Designing a minibinder against an IPExxxVDY family protein

The target is an IPExxxVDY family protein from a Crocinitomicaceae bacterium.

Target sequence: MKKDIHIPKVTNVAIAIVNEKEDWFAYLINNNNFSLENTLISSKGYGVIDSKPKKTTFFSHYLGTIDSMSYRKVELLNKDVFGLTNEFLLTFYVRDVIHDKKYIFLPESIISENSTKLPLMKRKGIMIK

Starting binder sequence: ENESFEDFEEMYKSVYDEVMKHVKEALKNKKKGKKEIKKMLRQLLNMYLRYLKYYEYYYYYYQ

The predicted pose of the binder on its target:
Amino acid sequence: MKKDIHIPKVTNVAIAIVNEKEDWFAYLINNNNFSLENTLISSKGYGVIDSKPKKTTFFSHYLGTIDSMSYRKVELLNKDVFGLTNEFLLTFYVRDVIHDKKYIFLPESIISENSTKLPLMKRKGIMIK
Amino acid sequence: ENESFEDFEEMYKSVYDEVMKHVKEALKNKKKGKKEIKKMLRQLLNMYLRYLKYYEYYYYYYQ
Repeated sequence: MKKDIHIPKVTNVAIAIVNEKEDWFAYLINNNNFSLENTLISSKGYGVIDSKPKKTTFFSHYLGTIDSMSYRKVELLNKDVFGLTNEFLLTFYVRDVIHDKKYIFLPESIISENSTKLPLMKRKGIMIK
Repeated sequence: ENESFEDFEEMYKSVYDEVMKHVKEALKNKKKGKKEIKKMLRQLLNMYLRYLKYYEYYYYYYQ
């Protein structure tokens, strides 16, 4: 090991699941006054649906720069995964310091009753911050 | 539970493939400088090292 792992805490960076007509999308929201650089996000679903174990493959997206006080559409979520645990792993740089954070959407938590106002977006969605 | 090993391998491969796609694109087209490529590779290394650190702790406690 050439150097110790040091991962600072991530604040004001959220992942939200937003309904857009017939589809649902994951968004990354940067509610900071600085940009996120080299932003990489991956996702995986796992759990039990209809009494059968299910998991998806990991999907990874390199998003690059997420400007200060902005958001980015990441990926479509198929309704078939709402019964799973949906886990997102985020990593990015601020200046030259690497950051990461895990976001976990519990089974059946992606429902309209759990929607809240989203920062920066004029929309509601299920948010983990 | 030990899903972490198989889950880690799958997760790492997914991240590796995505990062390397962008590294290869950057190298071919010279769109990004060497510093950007190093940053992307450092993210991969950091993820791997976090995983190894957990295994080092496990190994020590089992001796």

All structures and binding outcomes here are computational predictions, and none has been measured.

1. Changing S to N at position 14, in the binder's first helix, leaves predicted affinity about the same. Serine hydrogen-bonds to target S60. Asparagine keeps that bond, adds backbone bonds to target F58 and S60, and rests against F58, all without evident benefit. The starting design remains the baseline.

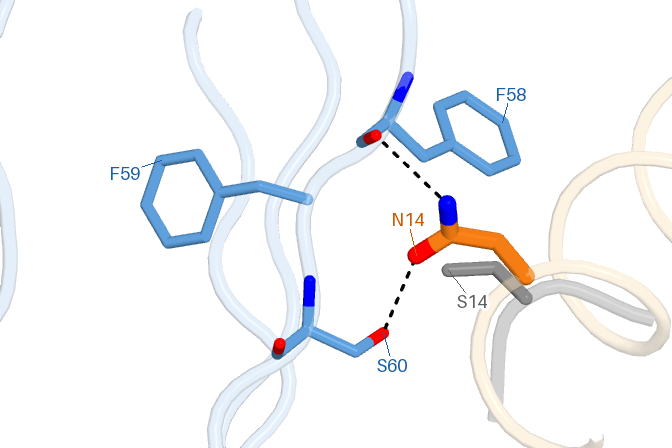
S to N at position 14 near target F58, F59 and S60, with the old side chain gray, the new one orange and target residues blue. The close-ups each come from a single predicted structure, whose polar contacts are dashed; the text follows the consensus of the predictions, so the two can differ.

2. With Q to L at position 43, in the second helix, predicted affinity is higher. Glutamine bonds to the backbone of target N38 and touches Y93 and I98, whereas leucine lies against target Y62 and Y93. A nonpolar side chain probably suits these rings better. This variant becomes the baseline.

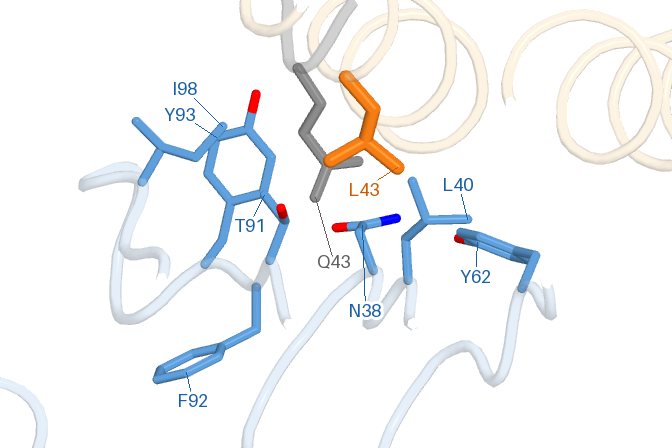
Q to L at position 43, with target N38, Y62, Y93 and I98.

3. Replacing M with Q at position 40, also in the second helix, lowers predicted affinity. Methionine leans on target Y62, but glutamine finds no stable partner and the binder shifts. The ring seems to need nonpolar cover, and M40 stays.

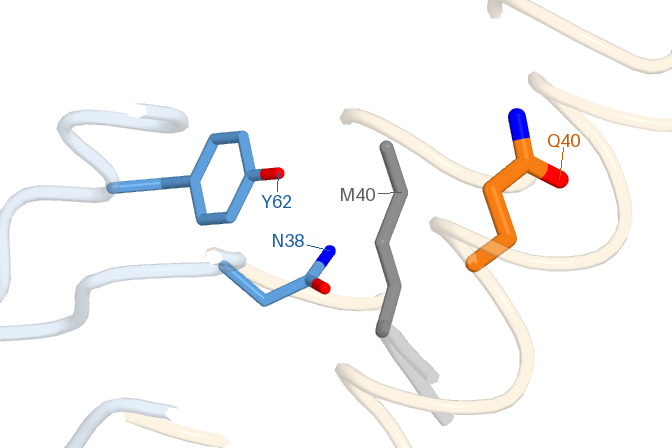
M to Q at position 40, with target N38 and Y62.

4. Predicted affinity is lower with L to E at position 43. Leucine's packing against target Y62 and Y93 gives way to glancing contact with N38 and Y62. A charge is likely a poor match for this aromatic surface, so leucine is retained.

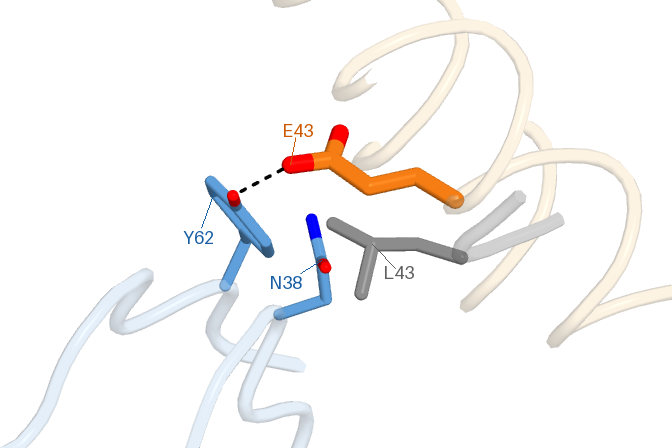
L to E at position 43 near target N38 and Y62, with the old binder overlaid on the new pose.

5. L to F at position 43 also gives lower predicted affinity. Phenylalanine keeps target Y93 and reaches T91 and I98, but leaves Y62. Hydrophobicity alone is apparently not enough, and leucine's shape may fit better. The baseline holds.

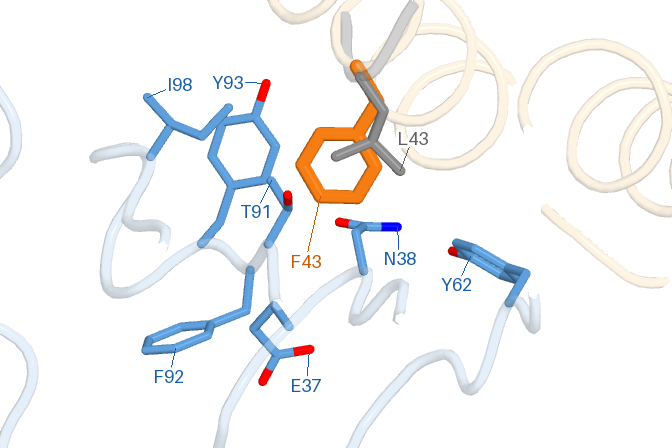
L to F at position 43, with target Y62, T91, Y93 and I98.

6. Two second-helix changes, E to L at position 36 and R to I at position 50, make predicted affinity far lower. They remove the side chains that hydrogen-bond to target N38 and form a salt bridge with target D100, respectively. The variant cannot be placed reliably, so its contacts are unknown. Neither change is kept.

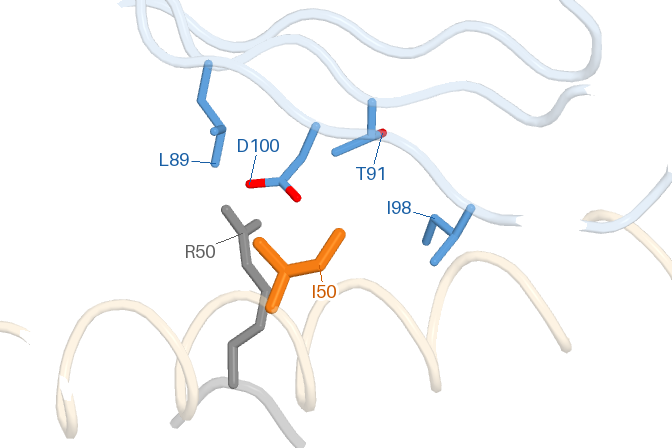
R to I at position 50, with target L89, T91, I98 and D100.

7. Changing S to V at position 14 raises predicted affinity. Valine gives up serine's hydrogen bonds to target S60 and the F58 backbone, and nestles against F58 and F59. Since asparagine's extra bonds bring no gain, this site appears to reward nonpolar contact. V14 joins the baseline.

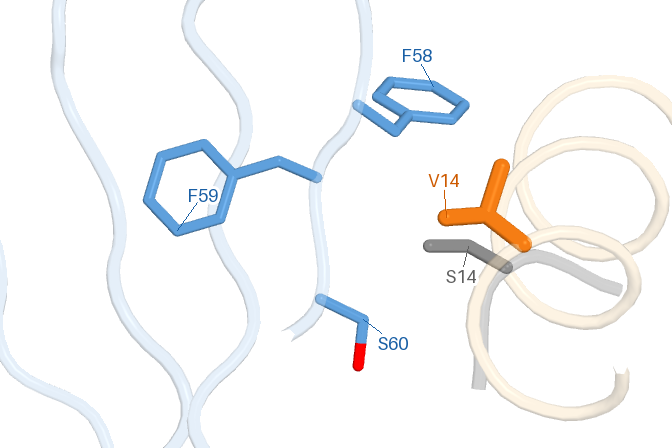
S to V at position 14, with target F58, F59 and S60.

8. Predicted affinity is higher with N to Y at position 46 and Y to E at position 60. In the second helix, tyrosine preserves asparagine's contact with target I98 and hydrogen bond to D100, while its larger surface also covers T91 and D100. In the third helix, glutamate meets target I5, where the old tyrosine has no lasting contact. Either change could be responsible, and both are carried forward.

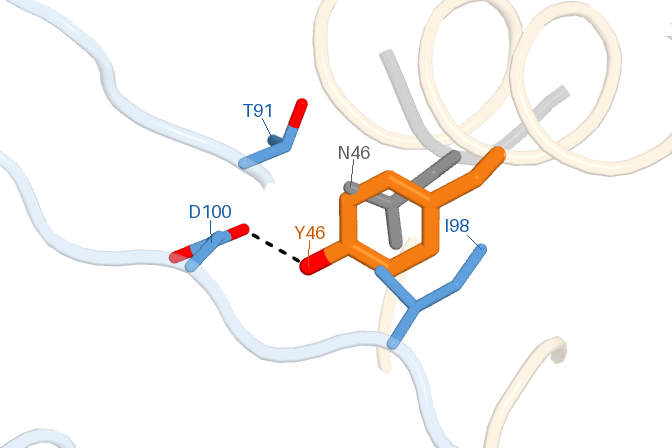
N to Y at position 46, with target T91, I98 and D100.

9. Pairing M to R at position 11 with R to F at position 42 yields higher predicted affinity. In the first helix, arginine retains methionine's contact with target F58 but loses K44. In the second, phenylalanine settles on target I98, which the old arginine only grazes, and binder K39 gains a salt bridge to target D96. The new nonpolar contact may help, though credit cannot be divided. Both changes enter the baseline.

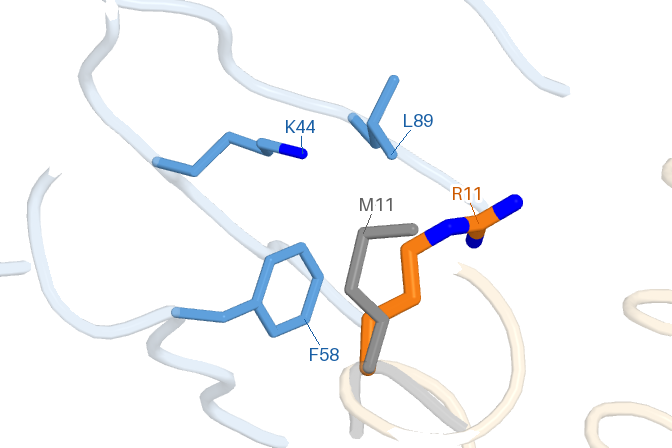
M to R at position 11, with target K44, F58 and L89.

10. S to T at position 4 together with M to V at position 47 lowers predicted affinity. Position 4, in a loop, makes no steady contact either way. In the second helix, valine brushes target L40 and T91, where methionine has no regular partner. Binder Y55, Y58 and Y59 lose contacts with target I7, I98 and P8, respectively, which may explain the decline. Both changes are dropped.

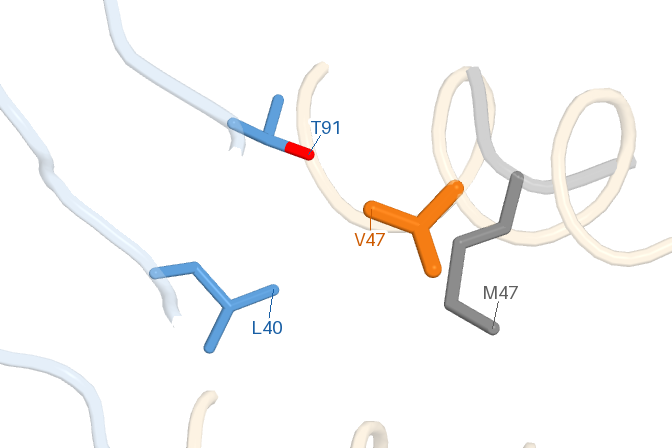
M to V at position 47, with target L40 and T91.

11. With R to Y at position 50, predicted affinity is far lower. Arginine's salt bridge to target D100 becomes a faint touch, and the third helix loses contacts with target I7, P8 and I98. This lone change suggests that the charge pair anchors the interface. R50 stays.

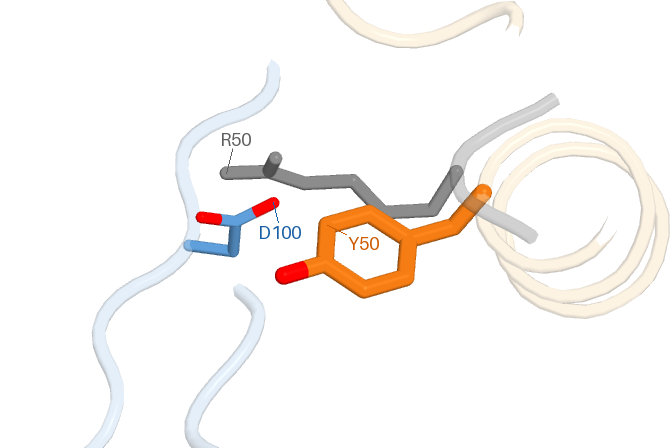
R to Y at position 50, with target D100.

12. Predicted affinity falls steeply with E to R at position 18 and R to Q at position 50. In the baseline, first-helix E18 lies along target S60, H61 and Y62 and bonds to the Y62 backbone. The variant has no trustworthy pose. Losing the salt bridge to target D100 could suffice, so the effect of reversing the charge at 18 is unresolved. The baseline stands.

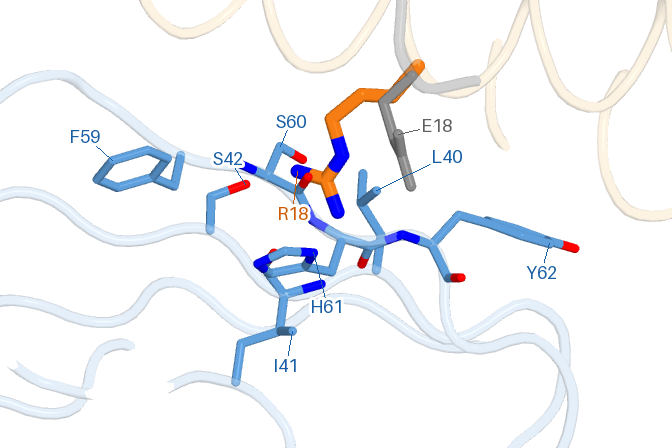
E to R at position 18 near target S60, H61 and Y62, with the variant overlaid on the earlier design's pose.

13. Changing V to I at position 15, in the first helix, makes predicted affinity much lower. Valine touches target L40 and F58, while isoleucine keeps only F58. Binder Y58 and Y59 also lose packing against target I98, I7 and P8. The extra methylene may disturb a close fit, and valine is retained.

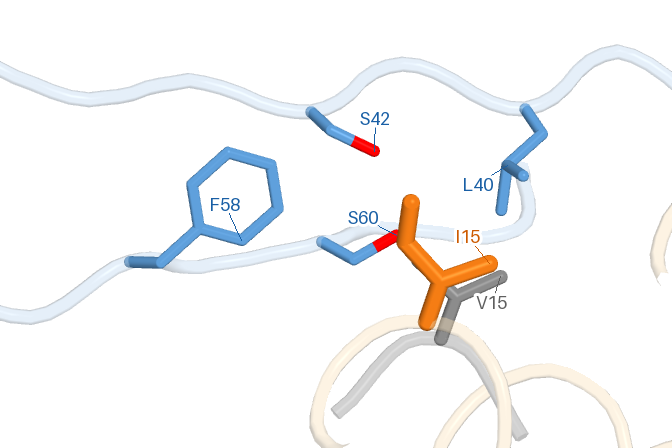
V to I at position 15, with target L40, S42, F58 and S60.

14. N to D at position 2 combined with R to Y at position 50 gives far lower predicted affinity. Loop position 2 has no stable target contact in either form. Tyrosine now rests against target D100 but cannot supply arginine's positive charge, the likely cause given variant 11. Neither change is adopted.

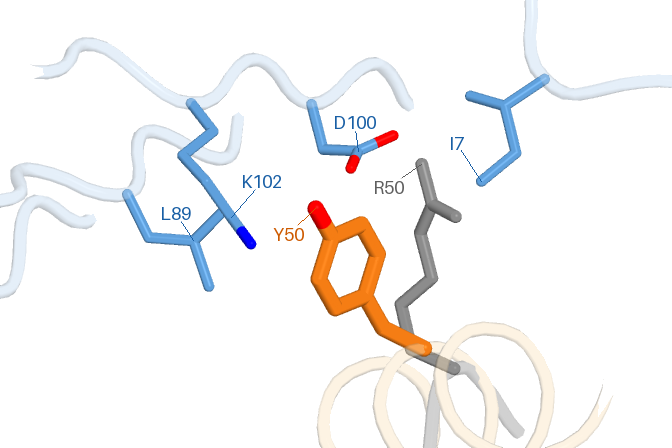
R to Y at position 50, with target I7, L89, D100 and K102.

15. Predicted affinity is lower for D to N at position 7, in the first helix. Both side chains skim target K55, and asparagine also skims F58. Weaker attraction to the lysine is possible, but such marginal contacts explain little. D7 remains.

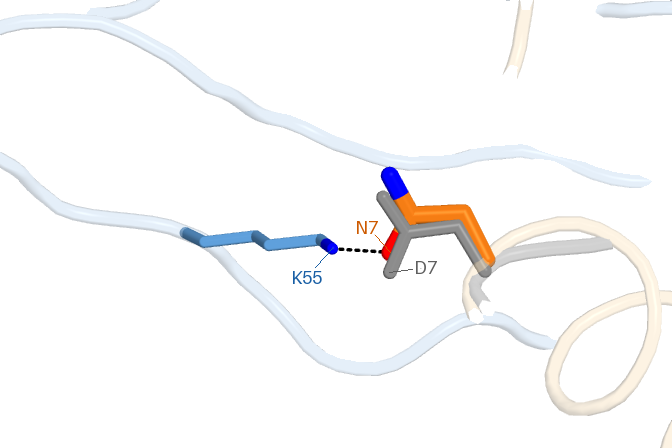
D to N at position 7, with target K55.

16. Replacing H with F at position 22, in the first helix, lowers predicted affinity. Both rings contact target Y62, but the binder shifts, and its V15 and V19 lose contact with target F58 and L40, respectively. The larger, nonpolar ring may seat the helix less well. Histidine is kept.

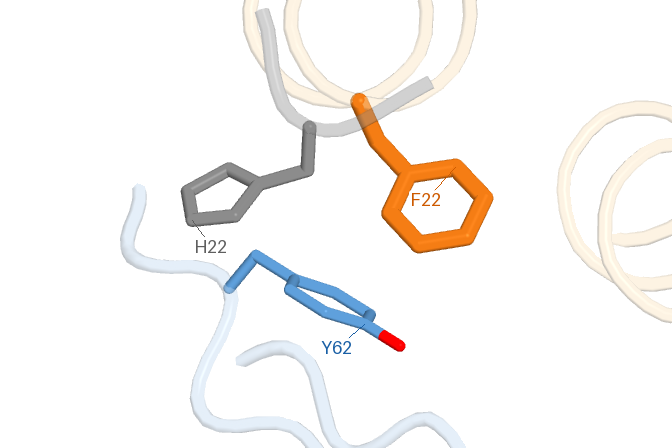
H to F at position 22, with target Y62.

17. With V to I at position 15 and Y to H at position 46, predicted affinity is far lower. Isoleucine trades target L40 and F58 for S42. Histidine keeps the contact with target I98 and the hydrogen bond to D100, but loses tyrosine's packing against D100. Isoleucine alone causes a large predicted drop, so histidine's share is unclear. Both changes are discarded.

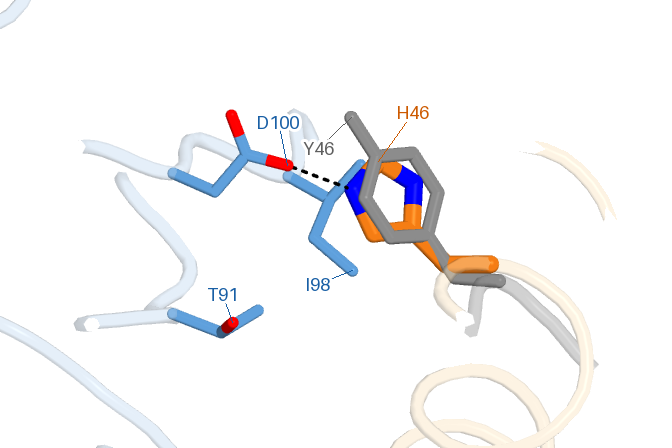
Y to H at position 46, with target T91, I98 and D100.

The best design is variant 9, which carries R11, V14, F42, L43, Y46 and E60. Its interface is modelled with confidence, and its predicted affinity is far higher than that of the starting design.

Final binder sequence: ENESFEDFEERYKVVYDEVMKHVKEALKNKKKGKKEIKKMLFLLLYMYLRYLKYYEYYYEYYQ

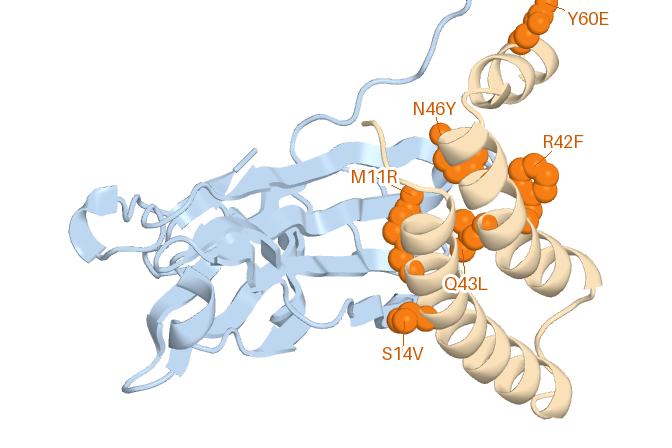
The final complex, with the target pale blue, the binder pale orange and side chains that differ from the start as orange spheres.

For this target, the predictions favor closely fitted nonpolar side chains supported by well-placed charges. On the binder's first helix, they favor valine at 14 and 15, facing target F58, F59 and L40, and histidine at 22, with E18 also lying beside target Y62. On the second, they favor methionine at 40 against target Y62, leucine at 43 against Y93 and, above all, arginine at 50 paired with D100. Binder F42 and Y46 cover target I98, though each arrives alongside another change. Binder K35 and K39 pair with target D96, while third-helix Y55, Y58 and Y59 meet target I7, P8 and I98, contacts that several weaker variants partly lose.

The predictions argue against removing the positive charge at binder position 50 or the negative charge at 7, placing glutamine at 40 or a polar side chain at 43, and adding bulk at 15, 22 or 43.